A minibinder against a DUF3872 domain-containing protein from Bacteroidota

Target sequence: MKLFFIIHFFLVAAIYGCRDAKPVLIQEFIPGTYIRFSSHELGKEHDTLTISVQNENATQYKITRRWKYERTGEAPEYQLIKTAGIYRDTENLLEDMDTGDLYSFDLKQNCLFIGTIKYQML

Starting binder sequence: MEEEERERRERKFELWMRHFYDRLIRLRRKMAEAEEPEDEFRLLPELYRRREELENMLENADSEDADEVKELLEEFQEAYEELMERYKRRRR

A model of the two together, with the target as the first chain:
């Protein structure tokens, strides 16, 4: 009886597994470095987010943003900003507690979004 | 099934709009607090990012939401262009 459930469970998992990769907890995906490059008439923007976990249950994160902005014909500007993030499990969002930015994650694309702005994982 | 999917899309769009308006309020405060032209010019990248955000929302908006997004986009485009013109003149 228990053996039958185990075998049946594996068969069902194998079928669904063919359609979807094994689920990865989003919180295991979050830590990493994400980049955005933007080029427009004003200049070039390089934005790098490094996110690291701060506690054992992965509900608190440190967010380090390195921002470089090169206005055409001017010296680059740099900013280094460190903030804290809280993961909201029911919404699957990371909220930056200082800025109010809402991060969503797309494991299939290996990226995050702040609002609708895409950052690609390195 | 269709009702659940529609509700999910509506919640996602509401989240995007809430996020955008929170950022807009902060941006307007920063612009009002600017004491020198360079302080305003440092906000151009943020203006560009907010415009890009609206463009992405418009691509995903249904007909009910598209008009609001278009109006916001027009306002941001006008604000961006005005500030950009002032920036270009200062560099002359």
């Amino acid at each position: 009886m228990k053996l039958f459930f185990i075998i049946h469970f594996f068969l069902v998992a194998a079928i669904y597994g063919c359609r979807d990769a094994k689920p990865v907890l989003i919180q295991e995906f979050i830590p990493g470095t994400y980049i955005r490059f933007s080029s427009h008439e004003l200049g070039k923007e390089h934005d790098t987010l490094t996110i690291s976990v701060q506690n054992e249950n992965a509900t608190q994160y440190k967010i380090t943003r390195r921002w470089k902005y090169e206005r055409t014909g001017e010296a680059p500007e740099y900013q280094l900003i460190k903030t804290a993030g809280i993961y909201r499990d029911t919404e699957n969002l990371l909220e930056d507690m200082d800025t109010g930015d809402l991060y969503s994650f797309d494991l299939k694309q290996n990226c995050l979004f702040i609002g609708t702005i895409k950052y690609q994982m390195l | 099934m269709e009702e659940e999917e529609r509700e999910r899309r509506e919640r996602k769009f509401e989240l995007w709009m809430r996020h955008f308006y929170d950022r807009l309020i902060r941006l307007r405060r920063k612009m009002a607090e600017a004491e020198e032209p360079e302080d305003e010019f440092r906000l151009l990248p943020e203006l560009y990012r907010r415009r890009e955000e609206l463009e992405n929302m418009l691509e995903n908006a249904d007909s009910e939401d598209a008009d609001e997004v278009k109006e916001l986009l027009e306002e941001f485009q006008e604000a961006y262009e005005e500030l950009m013109e002032r920036y270009k003149r200062r560099r002359r």

All structures and binding effects here are model predictions, and experiments might show otherwise.

In the R23W/Y48F/E53H/Y87L variant, the predicted interaction was weaker than for the starting binder, the first reference. Arg23 had bonded to the target's Thr99 and Gly100 backbone and to Asp101, and Tyr87 to its Glu74; neither replacement made steady contact. These losses perhaps outweighed the wider packing of Phe48 and His53 in a shifted pose.

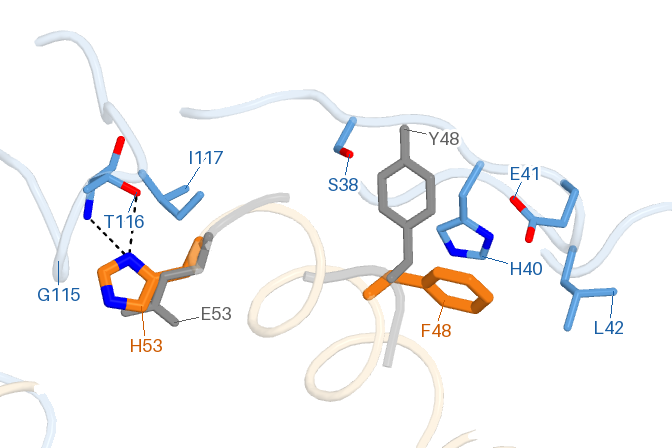
E53H and Y48F near target Thr116 and His40, with old side chains gray, new ones orange and target residues blue. The close-ups each come from a single predicted structure, whose polar contacts are dashed; the text follows the consensus of the predictions, so the two can differ.

When L44F/Y48F/Y80E/R91E was introduced, predicted binding weakened greatly. Both phenylalanines kept their predecessors' partners, but Glu80, in helix 3, replaced a hydrogen bond to target Glu41 with a like charge, and Glu91 lost the salt bridge to target Glu74. Acids probably suited these acidic neighbors poorly.

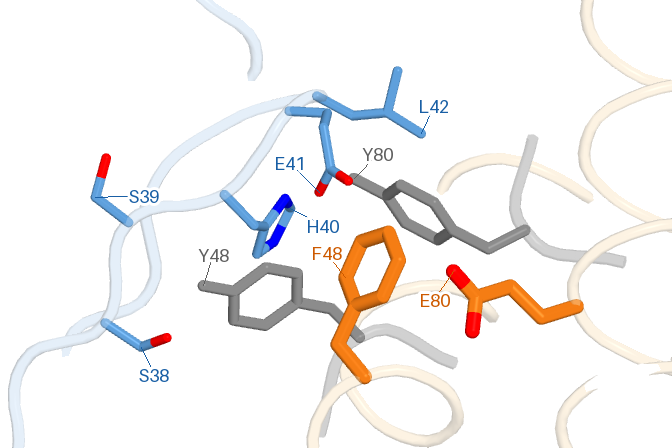
Y48F and Y80E with target His40, Glu41 and Leu42.

The binder was changed by R26E/E38Q/N56Q, and severe predicted impairment followed. Arg26 had bonded to target Thr99, Glu38 to Arg71 and Asn56 to Thr116. The variant found no dependable placement, leaving the cause unresolved.

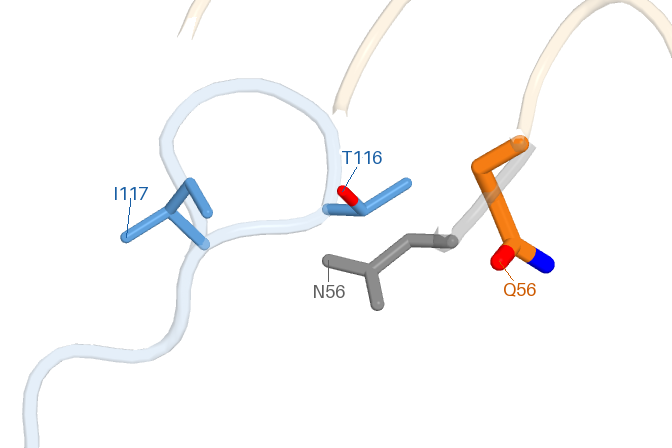
N56Q with target Thr116 and Ile117.

Here R18K/E38Y/R42F/E52A lowered computed binding sharply. The helix 2 edits removed charges that had paired with target Arg71, Glu77 and Arg36, respectively. The model could not settle on a complex, so any compensation by the new rings was unknown.

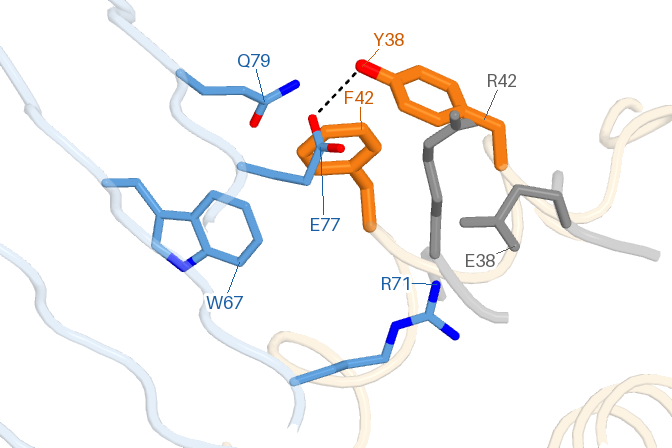
R42F and E38Y with target Trp67, Arg71 and Glu77.

In the H19F/E53I/Y87E variant, the modelled interaction was much weakened, and docking became uncertain. His19, in helix 1, had packed among target Asp101, Leu102, Ile114 and Gly115 and bonded to the Leu102 backbone. Phenylalanine cannot make that hydrogen bond, although the other edits also altered interface residues.

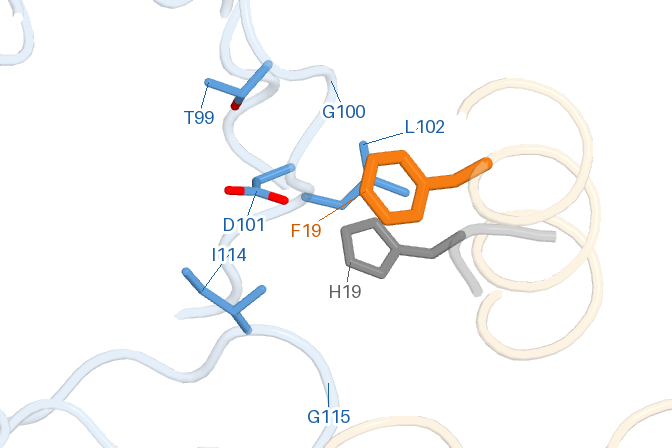
H19F with target Asp101, Leu102, Ile114 and Gly115.

When R9K/R23Q/R49F/N60D was introduced, predicted binding improved, and this variant became the reference. Arg49, in helix 2, had paired with target Glu45 and Asp47 but lay near Arg36 and Arg65. Phe49 packed against Arg36, Ile114 and Ile117 instead, plausibly relieving repulsion while covering a hydrophobic strand surface. Gln23 kept a bond to the target's Thr99 backbone, and positions 9 and 60 made no lasting contact.

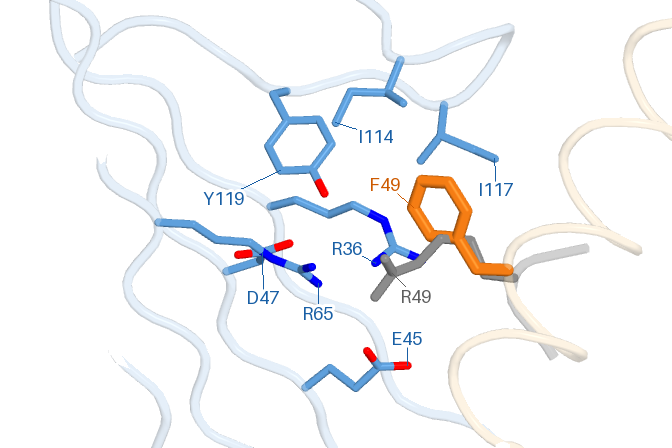
R49F with target Arg36, Glu45, Ile114 and Ile117.

The binder was next changed by K12E/E38D/E53R/M84E, with a large predicted impairment and no reliable complex. Lys12 had rested on target Leu93, Glu53 on Gly115 and Ile117, and Met84 on Glu41 and Leu42. Putting an acid in place of that methionine, beside Glu41, may have contributed.

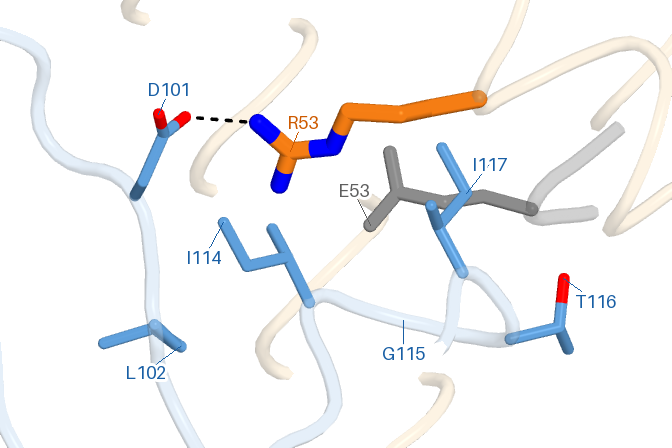
E53R with target Gly115, Thr116 and Ile117.

Here R8A/F49W/N56P lowered computed binding steeply, leaving the docking undefined. Arg8 had bonded to the target's Thr90 backbone and Asn56 to its Thr116. Proline could have distorted helix 2 besides removing a hydrogen bond, so the effect of the larger ring at 49 could not be separated.

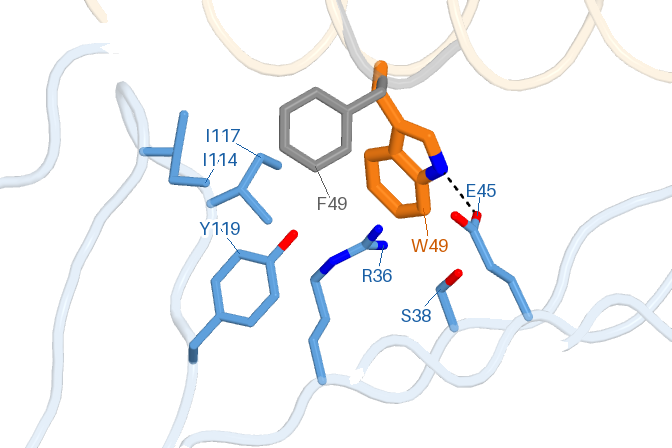
F49W with target Arg36, Ile114 and Ile117.

In the L15M/E38Y/R91S variant, the predicted interaction was greatly weakened. Leu15 had packed on target Arg88 and Glu91, while Glu38 and Arg91 had formed salt bridges with target Arg71 and Glu74. No replacement held a steady contact, suggesting that both ends of the interface had loosened.

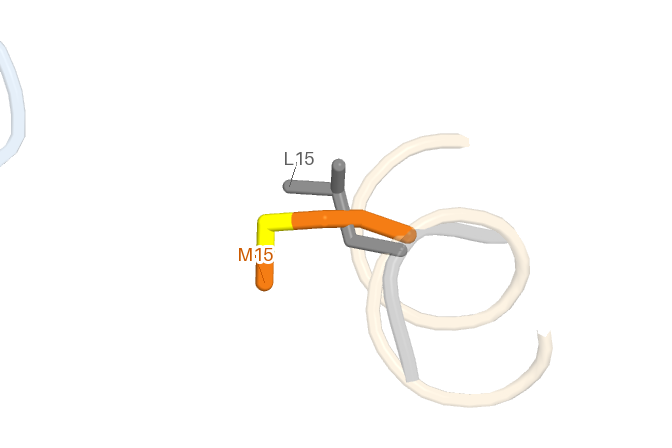
L15M, with the old binder laid onto the new pose and no target residue close enough to draw.

When W16L/F49W/M57L was introduced, modelled binding became much weaker. Trp16 had spanned target Leu102, Gly115 and Thr116, whereas leucine reached only Leu102. Trp49 kept the target's isoleucines but lost Arg36, and position 57 still only grazed Thr116. Reduced packing was the likely cause.

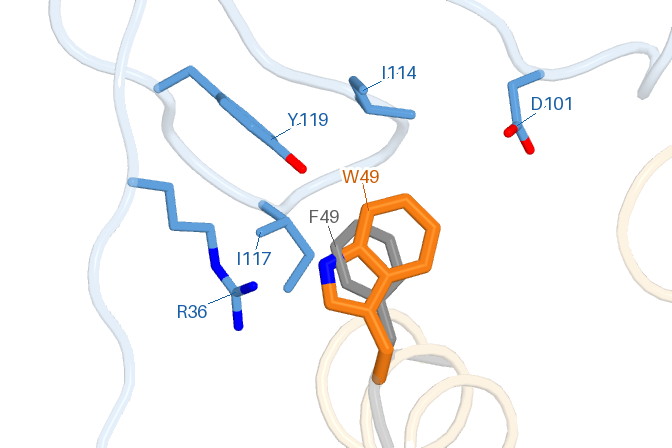
F49W with target Arg36, Ile114, Ile117 and Tyr119.

The binder was changed by E38A/R42A/E53D, and a large predicted impairment resulted, without a credible docking. The alanines gave up salt bridges to target Arg71 and Glu77 and offered little surface in return. Aspartate also shortened a side chain that had lain against target Gly115 and Ile117.

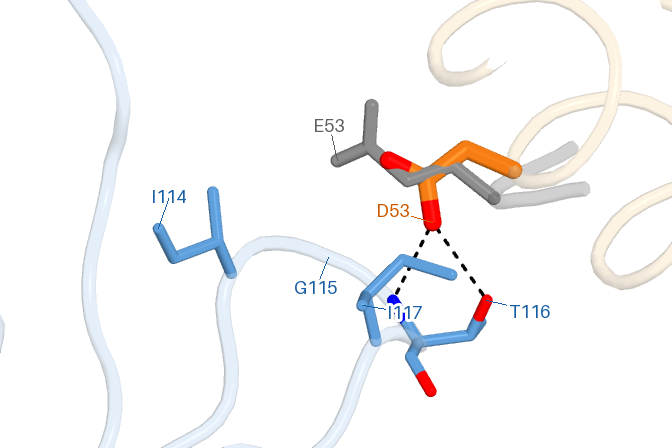
E53D with target Gly115, Thr116 and Ile117.

Here R11D/H19R/R50E/E53Q lowered predicted binding greatly. Reversing the charges at 11 and 50 broke salt bridges to target Glu91 and Asp101. Arg19 paired with Asp101 but no longer packed on Gly100, and Gln53 added hydrogen bonds at target Ile114 and Thr116. The gains apparently did not offset the losses.

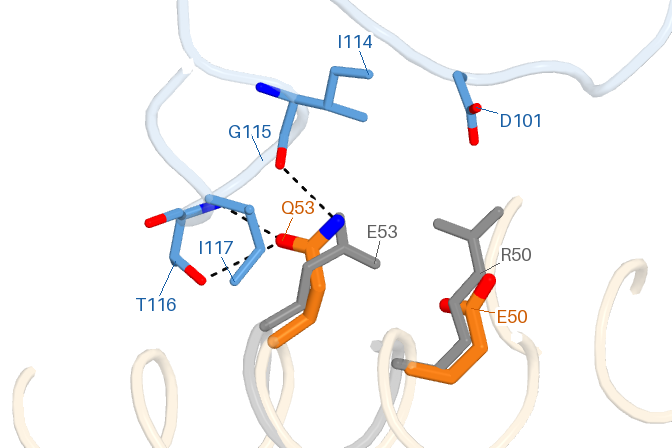
E53Q and R50E with target Asp101, Ile114 and Thr116.

In the K12I/H19N/R42L variant, the computed interaction was strengthened, making it the reference. Ile12 packed on target Glu91 as well as Leu93, and the compact Asn19 preserved histidine's packing on Gly100 and hydrogen bond to Asp101. Leu42 exchanged a salt bridge with target Glu77 for packing against it, and removed a positive charge near Arg71. Any of the three might have helped.

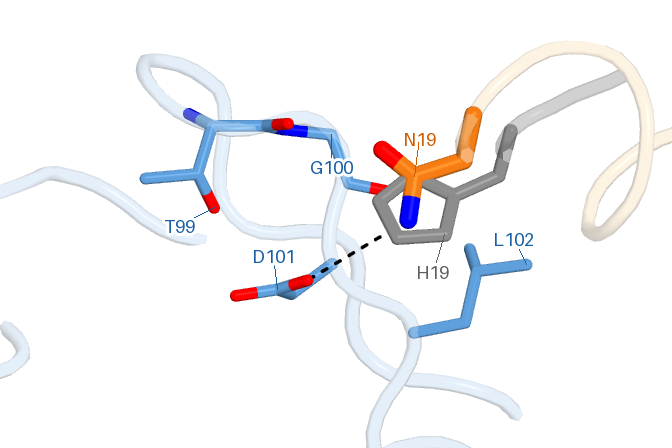
H19N with target Gly100 and Asp101.

When R11K/D22R/E38R was added, predicted binding improved, and these edits too were carried into the reference. Glu38 had paired with target Arg71 but lay near Glu77; Arg38 paired with Glu77, perhaps taking over the former role of Arg42. The binder's Leu42 also gained contact with target Trp67. Lys11 traded a salt bridge to target Glu91 for packing, and Arg22 only brushed Gly100.

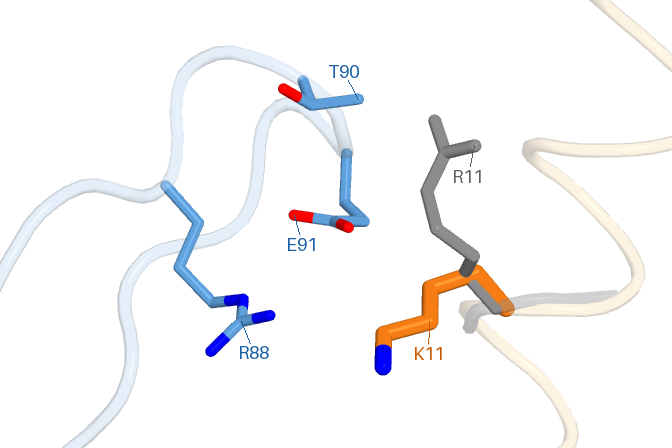
R11K with target Arg88, Thr90 and Glu91.

The binder was changed by F13L/W16L/Y21R, and the predicted impairment was large. Positions 13 and 21 had no steady target partner before or after. Leu16 kept target Leu102 but lost Gly115, again suggesting that tryptophan's breadth mattered.

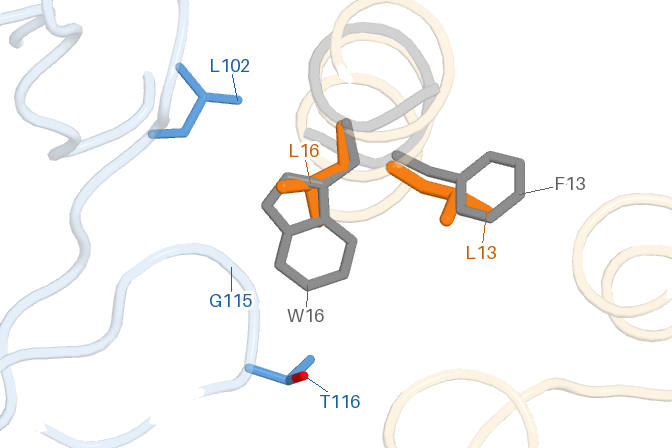
W16L and F13L with target Leu102, Gly115 and Thr116.

Here N19Y/F49Q/E52M lowered computed binding sharply, and no trustworthy complex emerged. Tyrosine may have crowded the site at target Gly100 and Asp101, while glutamine removed the ring lying on Ile114 and Ile117. Glu52 had also packed on Ile117.

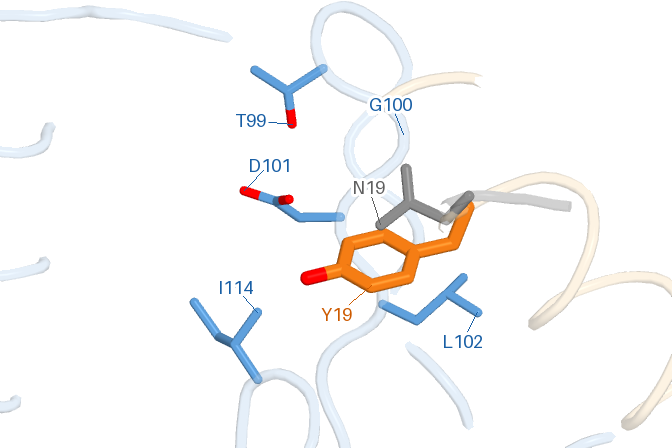
N19Y with target Gly100, Asp101 and Leu102.

In the L15F/R22F/R38K/Y80L variant, the predicted interaction was much weakened. Phe15 met target Leu102 instead of Arg88 and Glu91, and Phe22 merely skimmed Thr99. Lys38 failed to hold target Glu77, and Leu80 lost both Glu41 and Leu42. These scattered losses probably added up.

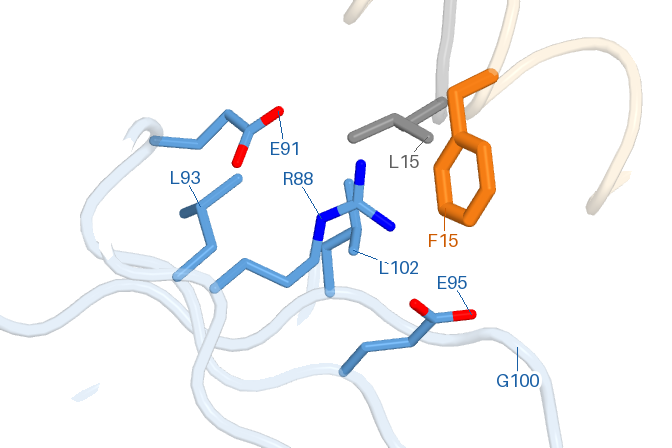
L15F with target Arg88, Glu91 and Leu102.

When F13L/P37E/Y48H was introduced, predicted binding stayed about the same, and the reference was retained. His48 kept target His40 but lost Glu41 and Leu42, a loss possibly balanced by new salt bridges from Glu37 to target Arg71 and Glu52 to target Arg36. Leu13 remained out of contact, and its tolerance here pointed to W16L or Y21R in the earlier F13L/W16L/Y21R variant.

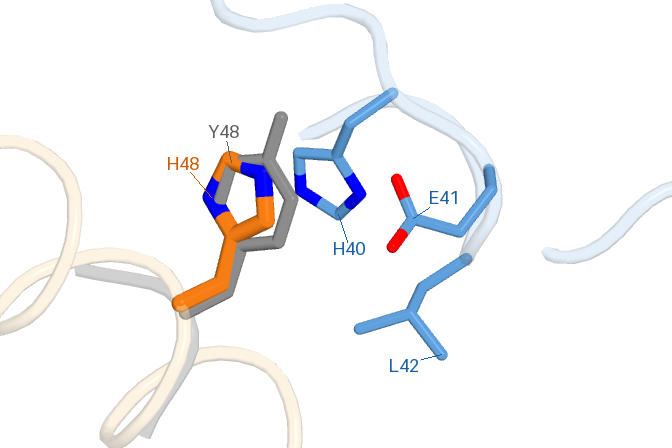
Y48H with target His40, Glu41 and Leu42.

The best design combined R9K/R23Q/R49F/N60D, K12I/H19N/R42L and R11K/D22R/E38R. It was predicted to bind far better than the starting binder, with a confidently modelled interface.

Final binder sequence: MEEEERERKEKIFELWMRNFYRQLIRLRRKMAEAEEPRDEFLLLPELYFRREELENMLEDADSEDADEVKELLEEFQEAYEELMERYKRRRR

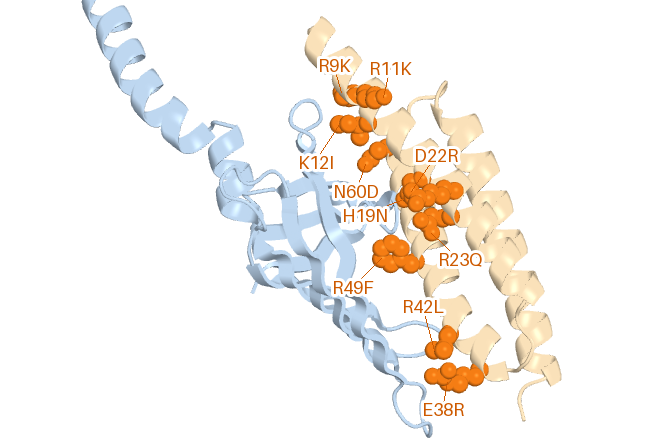
The final complex, with the target pale blue, the binder pale orange and side chains that differ from the start as orange spheres.

Because edits always came in groups, preferences at single positions remained inferences. In binder helix 1, the predictions favored aliphatic Ile12 and Leu15 against target Arg88, Glu91 and Leu93, a broad Trp16 across Leu102 and Gly115, and neutral hydrogen-bonding Asn19 and Gln23 along Thr99 to Asp101. In helix 2, they favored Phe49 on target Ile114 and Ile117, Leu42 on Trp67, and arginines at 38 and 50 opposite Glu77 and Asp101. Binder Glu52, Glu53 and Asn56 were best left in place around target Thr116 and Ile117, as were Tyr80 and Met84 by target Glu41 and Leu42.

The predictions disfavored variants that placed acids near target Glu41, Glu91 or Asp101, shrank Trp16, put phenylalanine, tyrosine or arginine at 19, or replaced Phe49 with tryptophan or glutamine.